# A minibinder for cbb3-type cytochrome c oxidase subunit III

The target is cbb3-type cytochrome c oxidase subunit III from Sphingobacteriaceae.

Target sequence: MRKNLIAVLGVSVTYALAVYSCQPNVSIETAQYAVNGQKLYGVHCQNCHGAKGEGLGMLYPPLTDTAYLATNRAALACIVKNGLEGPVIVDGKTYEGAMPGIPQLSAVEIAYILTYVTTRFGNSTNTYSQDEVKEALEQCQ

Starting binder: WRIIIIIIILKKIYEIKRRRNRRRFQRELQRRARFYSPQQRQEIQQFHQELDLQQQQRFEELLLRR

All structures and effects described here are computed, and none has been confirmed by experiment.

## Around the target's Val26, Ile28 and Arg120

The first design makes the edit L51V in the binder's second helix, where Leu51 rests against the target's Val26. Predicted binding is essentially unchanged, and the starting design remains the running best. Valine still reaches Val26, so a shorter nonpolar side chain seems sufficient.

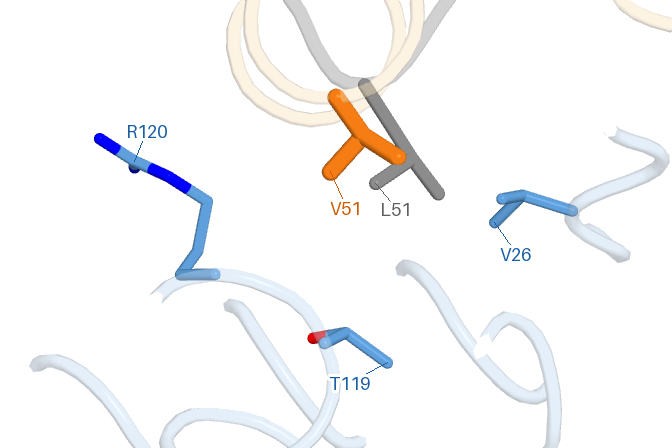
L51V beside the target's Val26, Thr119 and Arg120, with the old side chain gray, the new one orange and target residues blue. Each close-up shows one of several predicted models, with close polar atoms joined by dashes; only those that persist from model to model count as bonds in the text.

F25L, in the first helix, replaces a ring lying against the target's Ile28 and Ala31. This design is expected to be a much weaker binder and is dropped. The model cannot place it reliably on the target, suggesting that the broad aromatic face helps seat the binder.

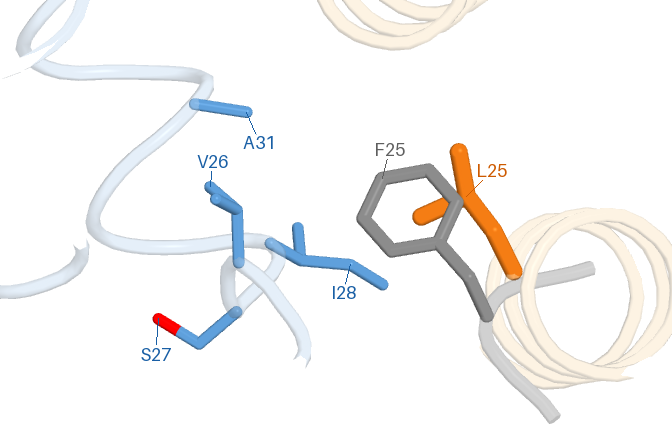
F25L with the target's Val26, Ser27, Ile28 and Ala31.

In the second helix, E50Q neutralizes a glutamate that leans on the target's Arg120 and forms a salt bridge with it. The design is about as likely to bind, by the model, and is not kept. Glutamine hydrogen-bonds to Arg120 instead, so the charge appears dispensable.

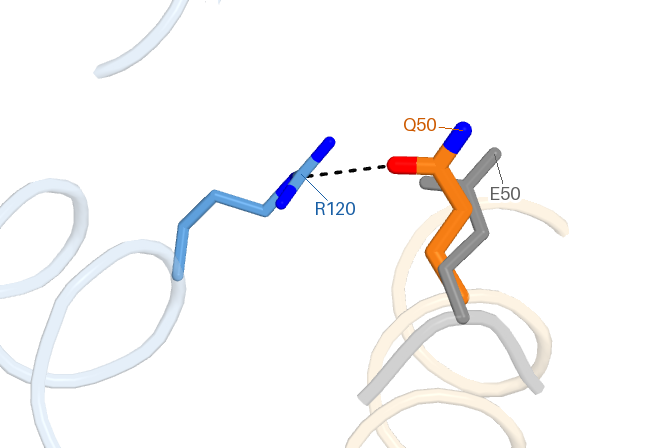
E50Q next to the target's Arg120.

L51M puts a longer, more flexible chain in place of the leucine touching the target's Val26. Expected binding holds level, leaving the running best as it is. Methionine meets both Val26 and Thr119 of the target, but the extra reach brings no evident benefit.

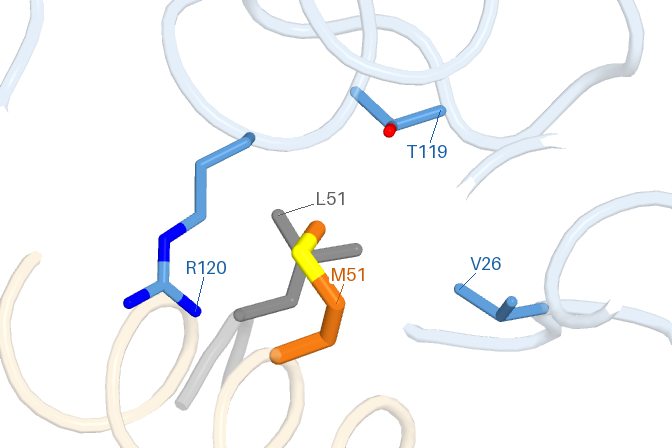
L51M among the target's Val26, Thr119 and Arg120.

E50D shortens the acid paired with the target's Arg120. It is predicted to make little difference and is set aside. Aspartate touches the arginine without forming the salt bridge, another sign that this exposed kind of pairing may add little.

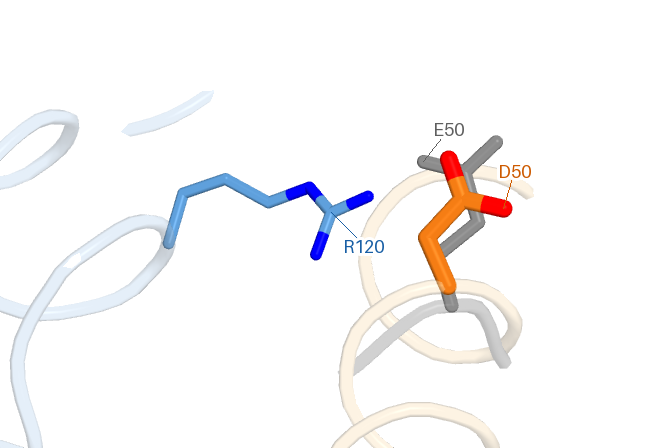
E50D and the target's Arg120.

## The target's loops at Pro24 and Asn123

K17Y replaces a first-helix lysine that lies along the target's Tyr20 and Gln23 and hydrogen-bonds to the Tyr20 backbone. The design is expected to bind about equally well and is not adopted. Tyrosine keeps both neighbors and bonds to the Gln23 backbone instead, plausibly an even trade.

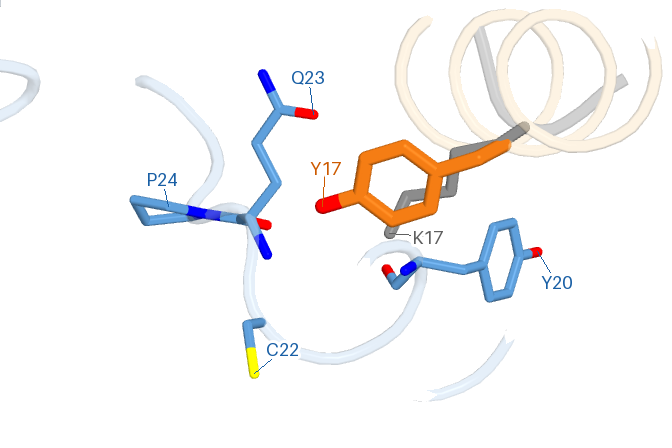
K17Y with the target's Tyr20, Cys22, Gln23 and Pro24.

Q55R changes a second-helix glutamine whose only partner is the target's Pro24. The edit is predicted to boost binding, and this design becomes the running best. Arginine retains Pro24, lies against the target's Asn123, and hydrogen-bonds to the backbone of Thr119, Gly122, Asn123 and Ser124. Where a helix gives way to a loop, carbonyl oxygens are often left free, and a long side chain tipped with hydrogen-bond donors is likely well suited to them.

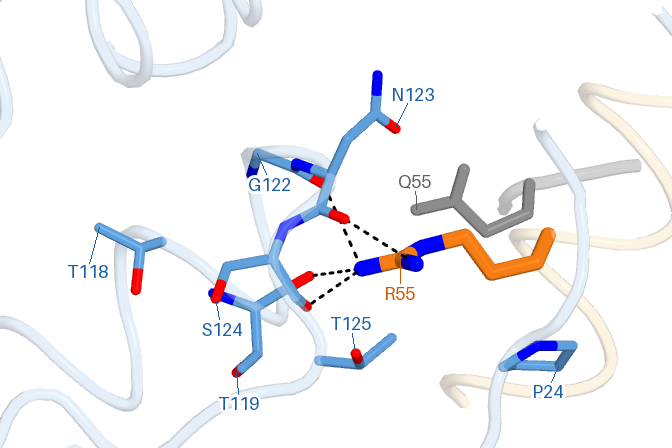
Q55R with the target's Pro24 and the stretch from Thr118 to Thr125.

## Along the binder's two helices

L29W/F59V enlarges a first-helix leucine touching the target's Ile28 and shrinks a second-helix phenylalanine that has no lasting contact in the running best. The design is expected to be a weaker binder and is discarded. Trp29 stays on Ile28 and Val59 reaches the target's Cys22, while the binder's Phe25 loses the target's Ala31. The larger ring may disturb that patch, but the two edits cannot be judged separately.

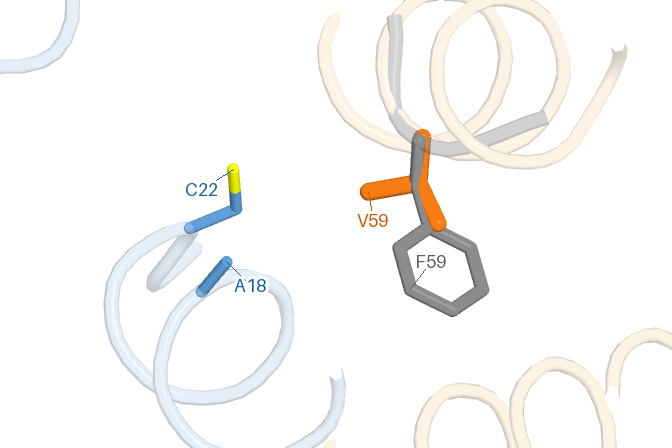
F59V near the target's Ala18 and Cys22.

F47W/F59Q alters the same unengaged Phe59 together with Phe47, which covers the target's Ala31, Ala34, Val35 and Arg120 from the second helix. Modelled binding stays much the same, and neither edit is retained. Trp47 extends to the target's Val26 and Thr119, while Gln59 only grazes its Val19 and Gln23. The binder shifts and its Leu51 leaves Val26, so gains may be offset by losses.

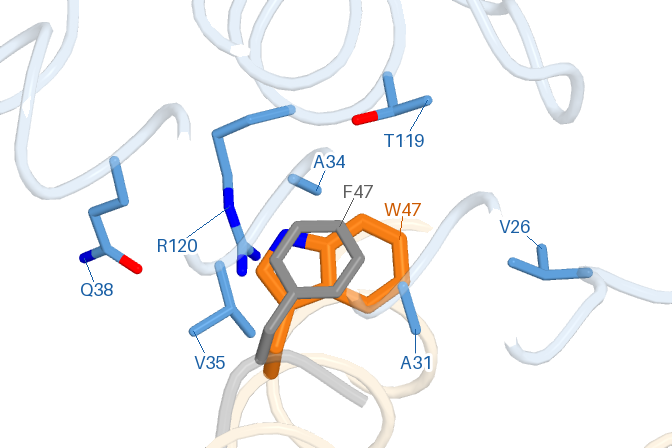
F47W among the target's Val26, Ala31, Ala34, Val35, Thr119 and Arg120.

I6F/E50Y introduces rings at Ile6, which meets the target's Tyr15 from the first helix, and at Glu50, the salt-bridge partner of the target's Arg120. The pair is predicted to diminish binding and is left behind. Phe6 finds no stable partner, whereas Tyr50 lies against Arg120 and hydrogen-bonds to it. Since the salt bridge was expendable earlier, the lost Tyr15 contact or the added bulk seems a likelier cause, though neither edit is tested alone.

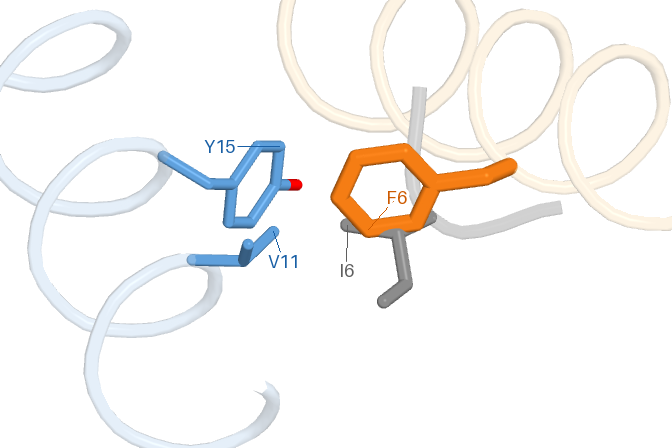
I6F near the target's Val11 and Tyr15.

## Across the target's Pro24 and Val26

H48F replaces a second-helix histidine that only brushes the target's Pro24 and Val26. This design is more likely to bind, by the model, and takes over as the running best, with Arg55 carried along. Phenylalanine settles against Pro24, and the binder's Asn21 and Arg24 gain hydrogen bonds to the backbone of the target's Pro24 and Val26, respectively. A nonpolar ring probably suits the proline better and may help the first helix align with this loop.

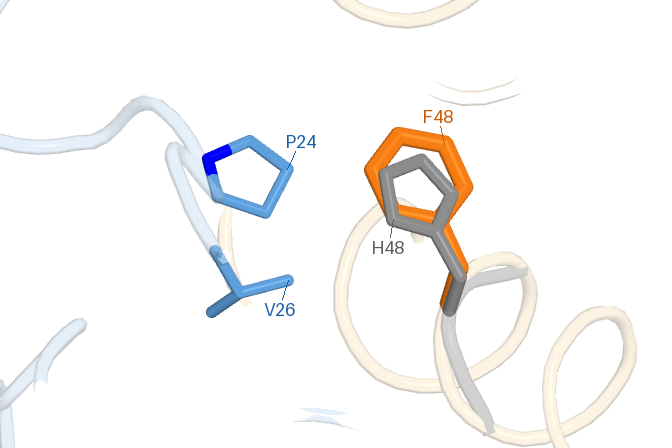
H48F facing the target's Pro24 and Val26.

R55L removes the arginine that now touches the target's Cys22, Pro24 and Asn123 and bonds to the backbone of its Thr119 and Ser124. A weaker binder is expected, so arginine stays. Leucine contacts the target's Pro24 and Thr125, but its side chain cannot donate hydrogen bonds, which probably explains the decline.

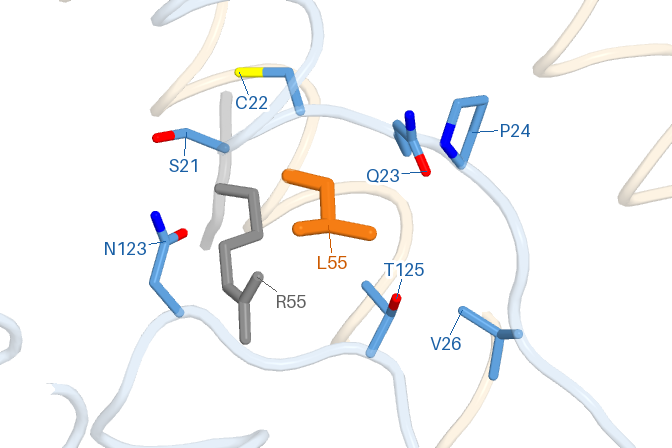
R55L with the target's Cys22, Pro24, Asn123 and Thr125.

F25L is applied to the current running best, in which Phe25 spans the target's Val26, Ile28 and Ala31. It is predicted to diminish binding sharply and is not carried forward. Leucine holds only Ile28, and the binder's Tyr14 loses contacts farther along the helix. Both results at this position suggest that nonpolar character is not enough without the ring's breadth.

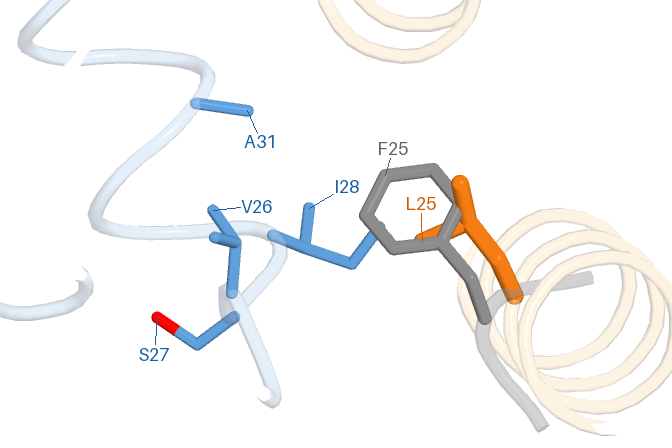
F25L beside the target's Val26, Ser27, Ile28 and Ala31.

## The target's Tyr20, Gln23 and Gln32

K17A/R66L trims Lys17, by now in only glancing contact with the target's Val19 and Gln23, and replaces the terminal Arg66, which skims the target's Tyr15. The design is expected to be a stronger binder and becomes the running best. Ala17 fits against the target's Tyr20 and Gln23, and the binder's Arg18 gains a backbone hydrogen bond with Gln23. Leu66 has no persistent partner. A small, helix-favoring residue may allow a closer approach, but the gain can be credited only to the pair.

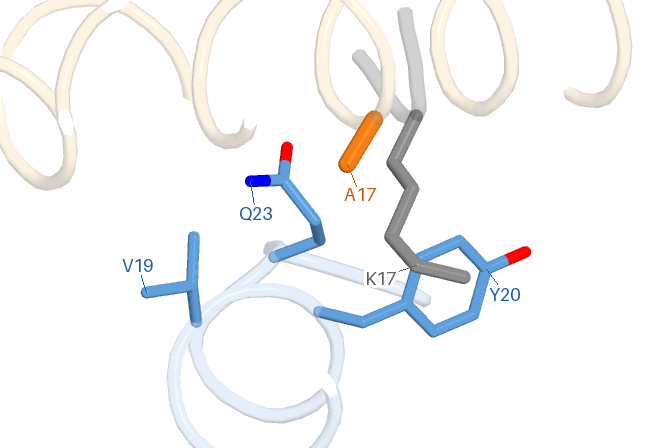
K17A with the target's Val19, Tyr20 and Gln23.

Y36F removes the hydroxyl from a tyrosine in the loop between the binder's helices, which touches the target's Ile28 and Gln32 and hydrogen-bonds to the latter. Predicted binding hardly moves, and tyrosine is retained. Phenylalanine keeps both neighbors without the hydrogen bond, implying that the hydroxyl contributes little.

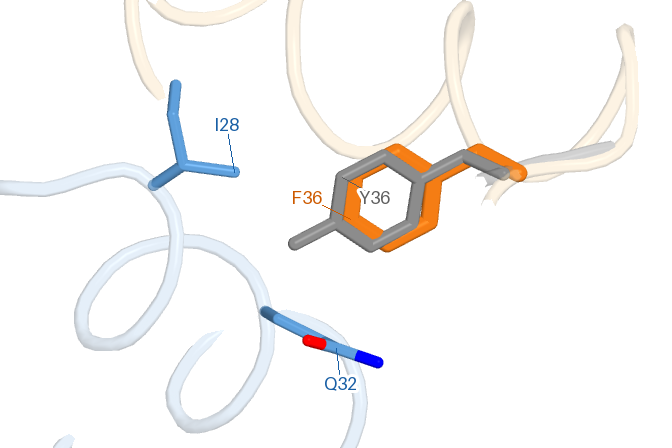
Y36F against the target's Ile28 and Gln32.

## The second helix and the target's Thr119 to Thr125

E50D now shortens a glutamate that no longer holds any regular contact with the target. The design is about as likely to bind, by the model, and is passed over. Aspartate only just reaches the target's Arg120, consistent with a peripheral position.

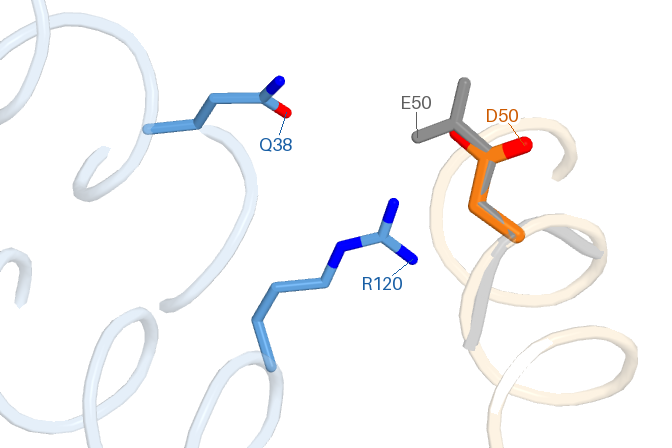
E50D near the target's Gln38 and Arg120.

Q49E adds a negative charge at a glutamine with no consistent target partner. Expected binding is similar, and the running best stands. Glutamate is equally unengaged, which probably explains its lack of effect, although the binder's Tyr14 and Phe48 regain contacts elsewhere.

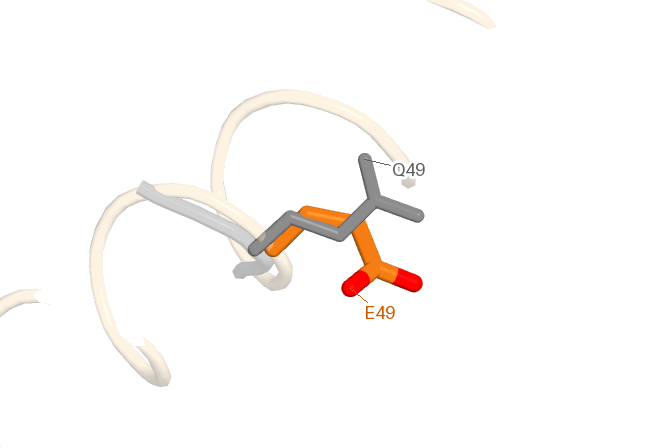
Q49E, with no target residue close enough to be drawn.

R55M replaces the arginine that touches the target's Pro24 and Asn123 and bonds to the backbone of its Thr119, Gly122 and Ser124. The design is expected to be a far weaker binder and is dropped. Methionine keeps only Pro24. As with leucine, the loss points to arginine's polar tip, for which length and flexibility appear to be no substitute.

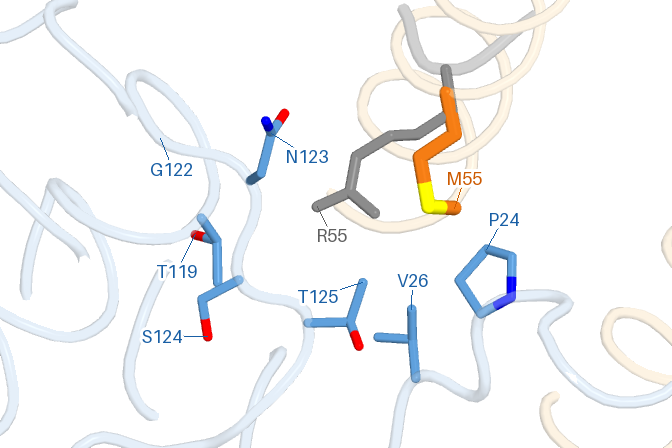
R55M with the target's Pro24, Thr119, Gly122, Asn123 and Ser124.

## The whole interface

The best design overall carries K17A/H48F/Q55R/R66L. It is expected to be a much stronger binder than the starting design, and the model is confident of its interface.

Final binder: WRIIIIIIILKKIYEIARRRNRRRFQRELQRRARFYSPQQRQEIQQFFQELDLQRQQRFEELLLRL

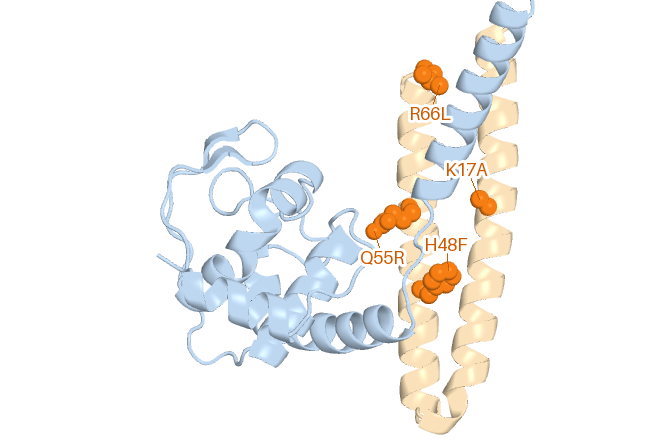
The final complex, with the target pale blue, the binder pale orange and the side chains that differ from the start as orange spheres.

The predictions most clearly favor two binder residues: phenylalanine at position 25, covering the target's Val26, Ile28 and Ala31, and arginine at 55, donating hydrogen bonds to the target's backbone from Thr119 to Ser124. They also prefer phenylalanine to histidine at 48, near the target's Pro24, although that contact is not consistently present. Alanine at 17 and leucine at 66 are favored as a pair.

Around these, the modelled interface uses an aromatic ring at binder position 47 over the target's Ala31, Ala34 and Val35, another at 36 against its Ile28 and Gln32, and a nonpolar chain at 51 beside its Val26. Binder positions 49 and 50 tolerate modest polar changes, and the salt bridge to the target's Arg120 appears optional.

The predictions argue against leucine at 25, leucine or methionine at 55, and the combinations L29W/F59V and I6F/E50Y. Extra bulk is not reliably rewarded. What they favor is a broad ring on the target's nonpolar patch and a long hydrogen-bond donor at its exposed backbone.